# Editing a minibinder against a Geoglobus ASCH domain protein

The target is an ASCH domain-containing protein from Geoglobus, possibly one domain of a longer chain. Its site spans strands, loops and helices, and is rich in tyrosines and charged side chains.

Target sequence: MKHLEFKGKYLQKLLSGEKRATIRKRVYVKPGELVYVHCGGNIVGRARIKDVREIGLDEIDEEVARKEGFESVEELVAELRGYYSDRDRLYLIEFDFEPFEKPLDPAEMYYENDDLIEIARKAVDSDVLSEEEKEVLRLFLKTGSIRKTAFRLGGLSRRGVVREALRKARKIVNEQK

The binder has 69 residues and meets this site with two helices and their connecting loop.

Starting sequence: ESKEVREIKADYQYEIKAREKKVAEFKEEAQTPYEREHKADTIQKLETAIKQLKAEMVAVVQAQIKKEQ

Modelled complex:
Amino acid sequence: MKHLEFKGKYLQKLLSGEKRATIRKRVYVKPGELVYVHCGGNIVGRARIKDVREIGLDEIDEEVARKEGFESVEELVAELRGYYSDRDRLYLIEFDFEPFEKPLDPAEMYYENDDLIEIARKAVDSDVLSEEEKEVLRLFLKTGSIRKTAFRLGGLSRRGVVREALRKARKIVNEQK
Amino acid sequence: ESKEVREIKADYQYEIKAREKKVAEFKEEAQTPYEREHKADTIQKLETAIKQLKAEMVAVVQAQIKKEQ
């Protein structure tokens, strides 16, 4: 899963839904993609990318300013002119933001197949899993880390138990497709 | 080295390499002052975590070797 990062000052506007767009010079996301959203160094939720289009500083209107979470075109353009000139090709990235109940620390995230959190969420209540395997997945959902989950289960010798629960969870999710 | 020590090292090195790859990706994306400012906190957390994982791996491996003696 790709990532989209924001300075911490935008947190409240992301959470309220006021900030539904960002203007960037470089774009690594495409319409339809689901990405992790970072704000001030925490993963605060996910965004579904709705649209990516080229935009010039002179094309910014009140609707774009509102979607960016700015009170006026003048404020947004002033912010952007601190970074860009009229010669820069900029892109308007529009998205729907879905906050997590609790932020994730990017330092603690398990990055192999960066969908493990979603796999665990989808599988945790499956009747195919034992109650013990469900509890392992619940701990993983709290920590976001195989290592930390193993420590909570009694030590790093328990890493295999965590990996097996996640392997079964992935199989359950894949069979539902 | 024992099988347990090798497995501990492999797990830590996997997490270290995964985070090193992400740092490289974020730095590649951070080609403008705007991108650098927006990615800085995440990059810093990852770089700090890499240092901590390396130090933790050394400590955990040493403790395991001592336990096996």
């Amino acid at each position: 899963m790709k990532h989209l990062e924001f300075k911490g000052k935008y947190l409240q506007k992301l959470l309220s839904g006021e900030k539904r767009a960002t203007i960037r010079k470089r774009v690594y996301v495409k319409p339809g993609e689901l990405v992790y959203v970072h704000c001030g160094g925490n993963i605060v939720g996910r965004a579904r990318i709705k649209d990516v289009r080229e935009i010039g500083l002179d094309e910014i209107d009140e609707e774009v300013a509102r979607k960016e979470g700015f009170e006026s075109v003048e404020e947004l353009v002033a912010e952007l002119r601190g970074y860009y000139s009229d010669r820069d090709r900029l892109y308007l990235i529009e998205f729907d933001f879905e906050p997590f109940e609790k932020p994730l620390d990017p330092a603690e995230m398990y990055y192999e197949n960066d969908d493990l959190i979603e796999i665990a969420r989808k599988a945790v209540d499956s009747d195919v899993l034992s109650e013990e395997e469900k509890e392992v997945l619940r701990l993983f959902l709290k920590t976001g880390s195989i290592r930390k989950t193993a420590f909570r289960l009694g030590g790093l010798s328990r890493r295999g138990v965590v990996r097996e629960a996640l392997r079964k969870a992935r199989k359950i999710v894949n069979e539902q497709k | 080295e024992s099988k347990e020590v090798r497995e501990i090292k492999a797990d830590y090195q996997y997490e270290i390499k995964a985070r090193e790859k992400k740092v490289a990706e974020f730095k590649e994306e951070a080609q403008t002052p705007y991108e650098r400012e927006h990615k800085a906190d995440t990059i810093q957390k990852l770089e700090t975590a890499i240092k901590q994982l390396k130090a933790e791996m050394v400590a955990v491996v040493q403790a395991q070797i001592k336990k096996e003696q």

All structures here are computed, and every verdict on binding is a prediction drawn from a modelled interface, not a measurement. In each round, a script edits the current lead, the best design so far. Residues belong to the binder unless assigned to the target.

## Round 1: Asp41 to Tyr, Leu46 to Val

With these two edits in helix 2, predicted binding suffers greatly. Tyr41 keeps the aspartate's contact with target Gly40 and adds target Gly41, while position 46 trades target Tyr111 for Pro106. A bulky ring may fit poorly against this glycine loop, or the shorter, beta-branched valine may weaken the helix and its packing. Neither edit is kept.

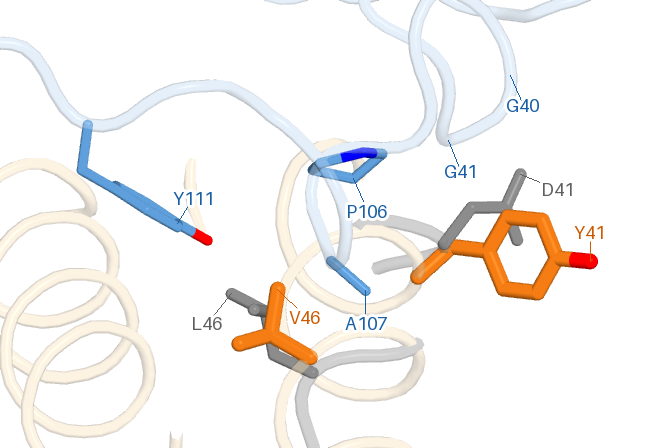
Leu46 to Val and Asp41 to Tyr (old side chains gray, new orange), with target Gly40, Gly41, Pro106 and Tyr111 (blue). Each close-up shows one of several predicted models, with close polar atoms joined by dashes; the description keeps to bonds found in a majority of the models.

## Round 2: Asp41 to Pro, Ala49 to Ile

For this pair, modelled binding is roughly steady. Both helix 2 positions keep their partners, target Gly40 and Ala107 respectively. The larger isoleucine finds nothing new to touch, and proline, usually unwelcome in a helix, brings no evident net penalty. The starting design remains the current lead.

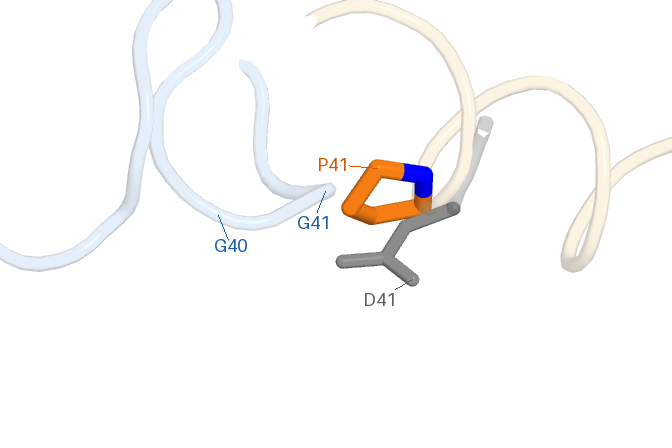
Asp41 to Pro beside target Gly40 and Gly41.

## Round 3: Lys22 to Tyr, Gln31 to Lys, Pro33 to Glu

The model estimates that these edits boost binding, and all three are carried forward. In helix 1, Tyr22 replaces a flexible, charged chain with a ring against target Tyr111. Lys31 preserves the loop's contact with target Arg26, and Glu33, early in helix 2, rests against target Tyr83, which proline only grazes. Fuller packing on the two target tyrosines may explain the gain, although no edit is isolated.

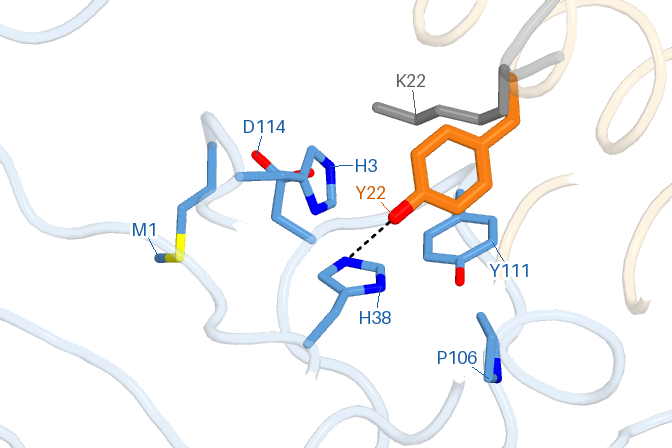
Lys22 to Tyr among target His3, His38, Pro106 and Tyr111.

## Round 4: Glu29 to Gln, Tyr34 to Arg, His38 to Leu

For this variant, predicted binding persists about unchanged, so the current lead stands. Gln29 removes a negative charge from helix 1 near target Glu5. In helix 2, Arg34 hydrogen bonds to target Tyr84 and the backbone of target Ile23, but brings positive charge close to target Arg24. Leu38, like histidine, touches target Glu5, Phe6 and Lys7. Gains and costs may cancel.

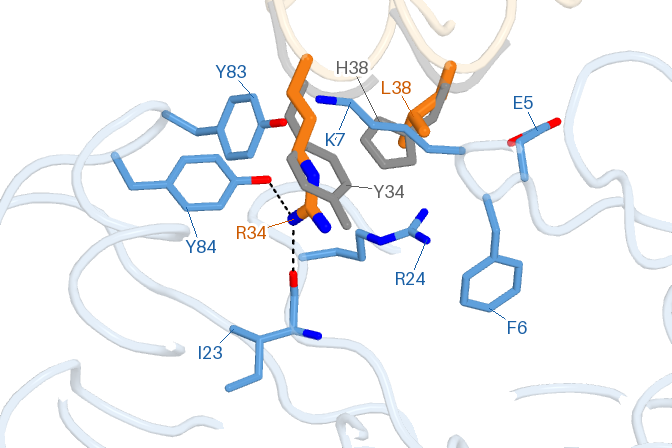
Tyr34 to Arg and His38 to Leu, with target Glu5, Lys7, Ile23, Arg24 and Tyr84.

## Round 5: His38 to Tyr, Lys39 to Arg, Glu56 to Gln

Carrying these helix 2 edits, the binder is severely impaired in predicted binding, and they are dropped. The model cannot place it reliably, so new contacts are unknown. In the current lead, Lys39 and Glu56 form salt bridges with target Glu5 and Arg147. Reshaping the first, neutralizing the second or crowding position 38 could each contribute.

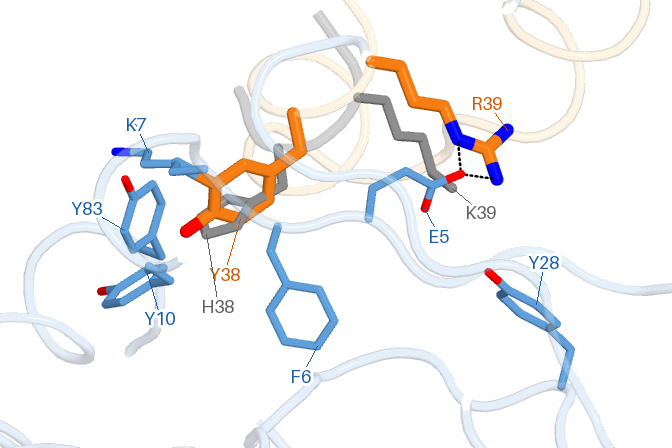
His38 to Tyr and Lys39 to Arg, with target Glu5, Phe6, Lys7 and Tyr28.

## Round 6: Glu25 to Gln, Thr32 to Asp

These two edits modify the binder, and its predicted affinity rises; both are kept. In the loop, position 32 leaves target Lys25 and Arg26 to pack against and hydrogen bond with target Tyr84, whose hydroxyl suits a carboxylate. Binder His38 also gains a hydrogen bond to the backbone of target Lys7. Position 25 in helix 1 has no lasting target contact in either form, making Asp32 the likelier contributor.

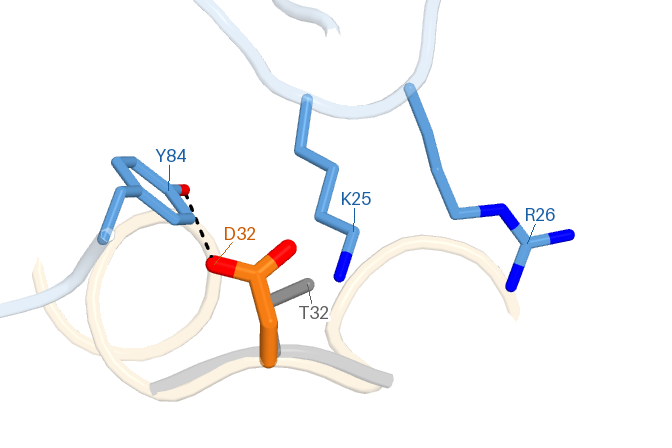
Thr32 to Asp, with target Lys25, Arg26 and Tyr84.

## Round 7: Phe26 to Leu, His38 to Ile

With this pair, computed binding suffers, and the current lead stays. Phe26 in helix 1 lies against target His3 and Glu5, whereas leucine hardly reaches the latter. Ile38 touches target Glu5 and Phe6, but its side chain cannot hydrogen bond to target Lys7. Asp32 also loses target Tyr84, so the cost may combine thinner packing with lost polar contacts.

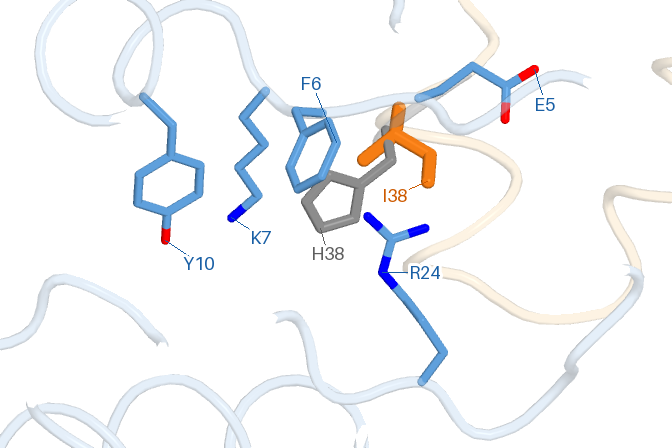
His38 to Ile, with target Glu5, Phe6, Lys7 and Tyr10.

## Round 8: Tyr22 to Leu, Tyr34 to Pro

For these edits, predicted binding is far lower, and neither is retained. Leu22 preserves contact with target His3 and Tyr111. Pro34, however, gives up the tyrosine's packing on target Arg24, Leu80, Tyr83 and Tyr84, and the binder shifts on the target. Proline lacks both an aromatic ring and a backbone amide hydrogen, so it may also distort helix 2.

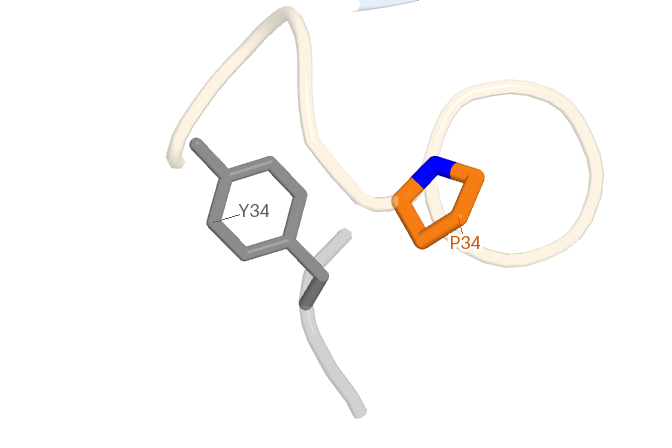
Tyr34 to Pro, with the old binder laid onto the new pose and no target residue near enough to draw.

## Round 9: Glu29 to Leu, His38 to Asn

The model estimates that this pair strengthens binding, and it enters the current lead. Leu29 keeps contact with target Tyr28 while removing a like charge near target Glu5. Asn38 touches only target Glu5, giving up histidine's wider contacts, and Phe26 gains target His38. Charge relief may help, but round 4 offers that too without a net gain, so leucine's hydrophobicity or the smaller polar Asn38 may also matter.

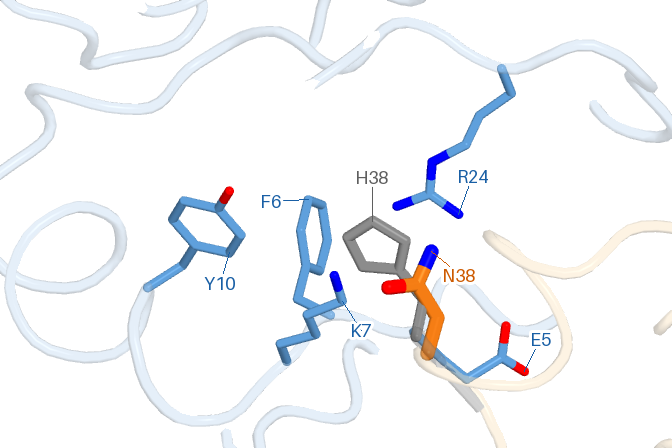
His38 to Asn, with target Glu5, Phe6, Lys7 and Arg24.

## Round 10: Tyr22 to Phe, Glu35 to Asp, Lys45 to Leu

For this variant, binding is expected to deteriorate, and it is set aside. Phe22 exchanges target Tyr111 for His3 and Tyr110. In helix 2, the shorter Asp35 loses a salt bridge to target Arg24. Leu45 still packs, but forfeits lysine's hydrogen bonds to target Asn42 and the backbone of target Gly41. Packing seemingly fails to replace these polar links.

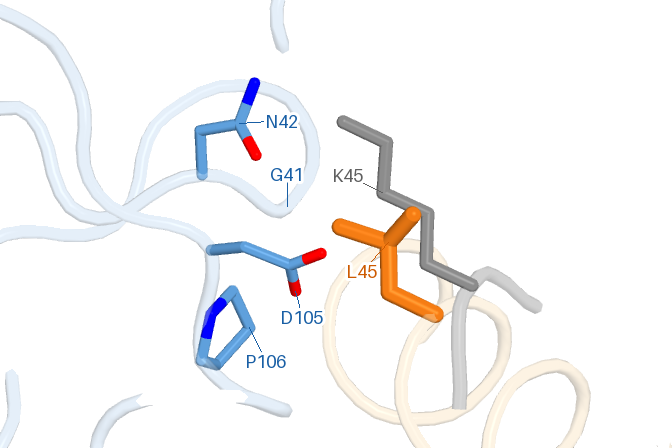
Lys45 to Leu, with target Gly41, Asn42, Asp105 and Pro106.

## Round 11: Tyr22 to Leu, Tyr34 to Met, Asp41 to Lys

Carrying these edits, the binder is essentially unchanged in modelled binding and does not replace the current lead. Leu22 only brushes target Met109 and Tyr111, Met34 holds target Tyr83 and Tyr84 but loses Arg24, and Lys41 stays on target Gly40. New hydrogen bonds from Asn38 to target Lys7 and the backbone of target Glu5 may offset the lighter packing.

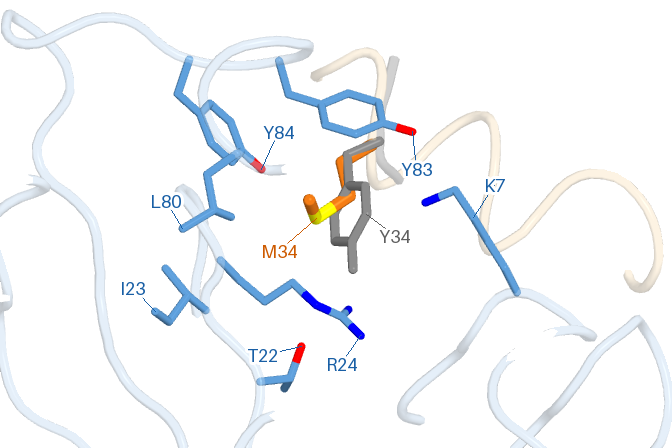
Tyr34 to Met, with target Arg24, Leu80, Tyr83 and Tyr84.

## Round 12: Tyr22 to Gln, Asp32 to Gly, Tyr34 to Ile

These three edits alter the binder, and its predicted affinity falls; none is kept. Gln22 still meets target Tyr111, and Ile34 retains target Tyr83 and Tyr84 without Arg24, much as methionine does. Gly32, having no side chain, loses the hydrogen bond to target Tyr84 and may loosen the loop, a plausible but unisolated cause.

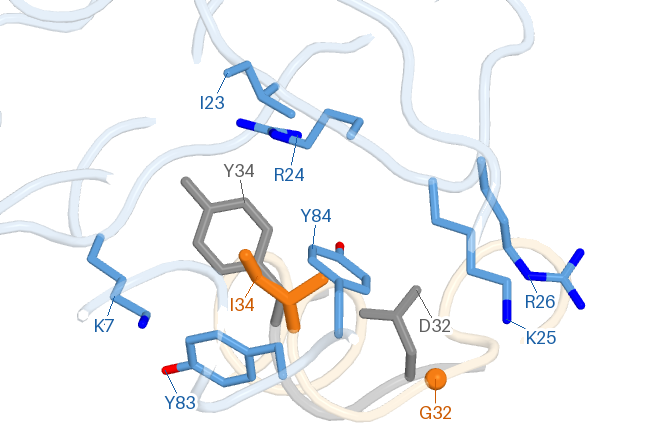
Tyr34 to Ile and Asp32 to Gly, with target Arg24, Tyr83 and Tyr84.

## Round 13: Glu33 to Asp, Asp41 to Glu

With these exchanges, predicted binding is practically unaffected, and the current lead stands. Both positions keep their charge and their respective partners, target Tyr83 and Gly40, suggesting that neither contact needs an exact side-chain length.

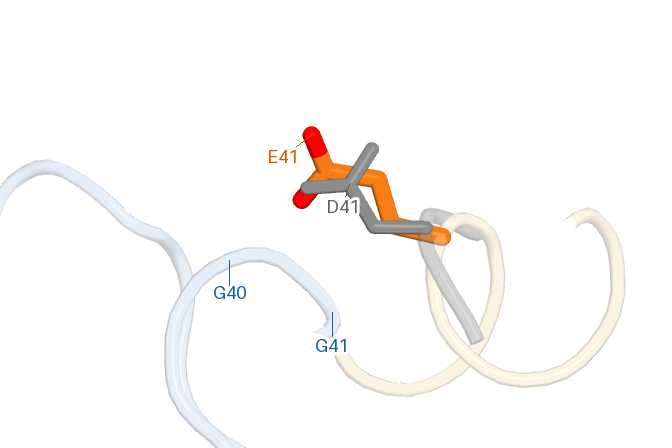
Asp41 to Glu beside target Gly40 and Gly41.

## Round 14: Tyr22 to Leu, Tyr34 to Pro

For this pair, now applied to a newer lead, computed binding is again far lower, and it is discarded. Leu22 stays on target Tyr111, but Pro34 leaves target Arg24, Tyr83 and Tyr84 for Arg26. The binder repositions, and Asp32 loses its hydrogen bond. Since Leu22 is tolerated in round 11, proline is the likelier cause.

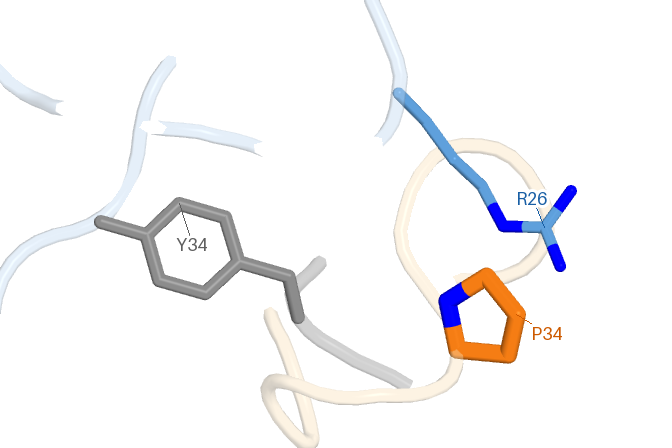
Tyr34 to Pro near target Arg26, with the old binder laid onto the new pose.

## Round 15: Phe26 to Thr, Asp41 to Ser

The model estimates that these edits leave binding about the same, and they are not adopted. Ser41 remains on target Gly40, while Thr26 loses target His3 and His38 and scarcely reaches Glu5. Compensation may come from a new salt bridge between Glu15 and target Arg163, and a hydrogen bond between Tyr22 and target His3.

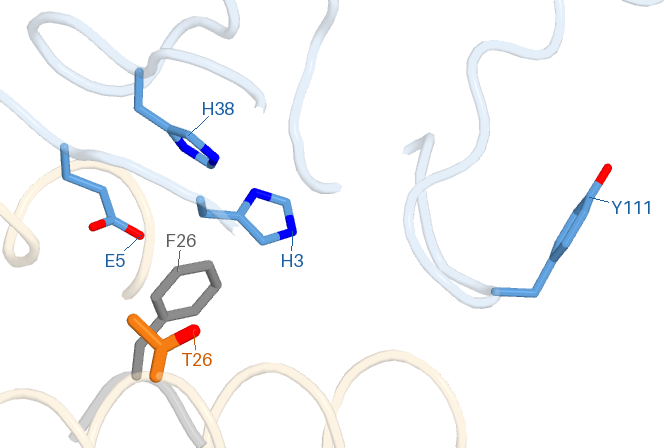
Phe26 to Thr, with target His3, Glu5, His38 and Tyr111.

## Round 16: Glu15 to Gln, Leu46 to Ile

For this variant, binding is predicted to deteriorate sharply, and the current lead is retained. No dependable arrangement emerges, leaving only the old contacts as evidence. Glu15 in helix 1 lies against target Arg147, so neutralizing it may weaken attraction to that basic region. Leu46 touches target Ala107, and a beta-branched replacement accompanies a large loss here, as in round 1.

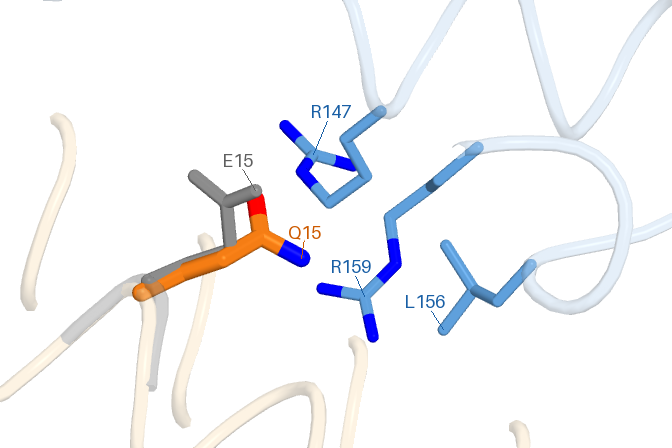
Glu15 to Gln, with the variant laid onto the earlier pose beside target Arg147, Leu156 and Arg159.

## Round 17: Tyr22 to Lys, Asp32 to Ala, Glu56 to Asp

Carrying these edits, the binder is greatly impaired in predicted binding, and they are rejected. Its placement is too uncertain to assign contacts. The edits remove the ring facing target Tyr111, delete the carboxylate bonded to target Tyr84 and shorten the acid paired with target Arg147, possibly weakening three separate anchors at once.

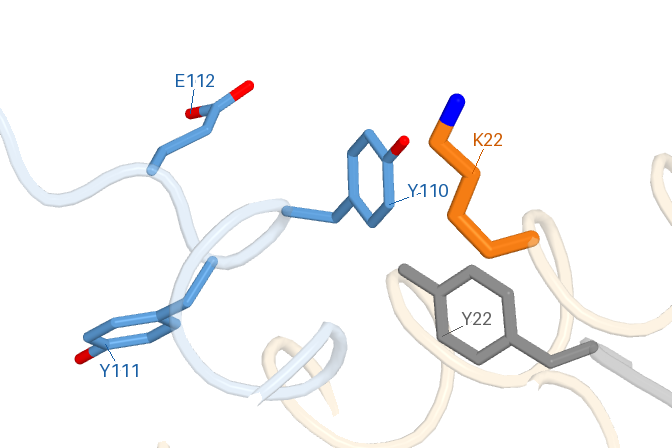
Tyr22 to Lys, with target Tyr110, Tyr111 and Glu112.

## The final design and what the target wants

The best design overall comes from round 9 and is predicted to bind far better than the start, with a confidently modelled interface. It carries Lys22 to Tyr, Glu25 to Gln, Glu29 to Leu, Gln31 to Lys, Thr32 to Asp, Pro33 to Glu and His38 to Asn.

Final sequence: ESKEVREIKADYQYEIKAREKYVAQFKELAKDEYERENKADTIQKLETAIKQLKAEMVAVVQAQIKKEQ

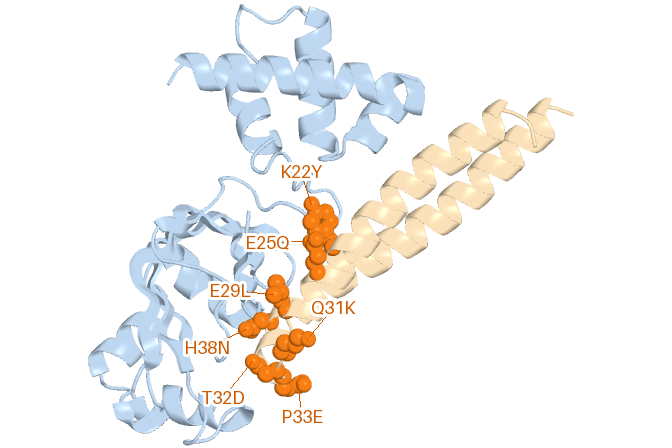
The final complex, with the target pale blue, the binder pale orange and side chains that differ from the start as orange spheres.

The predictions favor aromatic or hydrophobic side chains against the target's tyrosines: Tyr22 on target Tyr111, Leu29 on target Tyr28, and Tyr34 on target Tyr83 and Tyr84, where long methionine or arginine also appears tolerable. They favor hydrogen bonding too, from Asp32 to target Tyr84 and from Lys45 to target Gly41 and Asn42, along with a compact polar asparagine at 38.

The favored design also matches charges, with acids at 11, 35 and 37 facing target Arg159, Arg24 and Lys7, glutamates at 15 and 56 beside target Arg147, and Lys39 opposite target Glu5. Position 41 accepts varied side chains. The predictions disfavor proline at 34 most clearly and, more tentatively because edits arrive together, beta-branched residues at 46, tyrosine at 38 or 41, and shortening or neutralizing the acids at 15, 32, 35 and 56.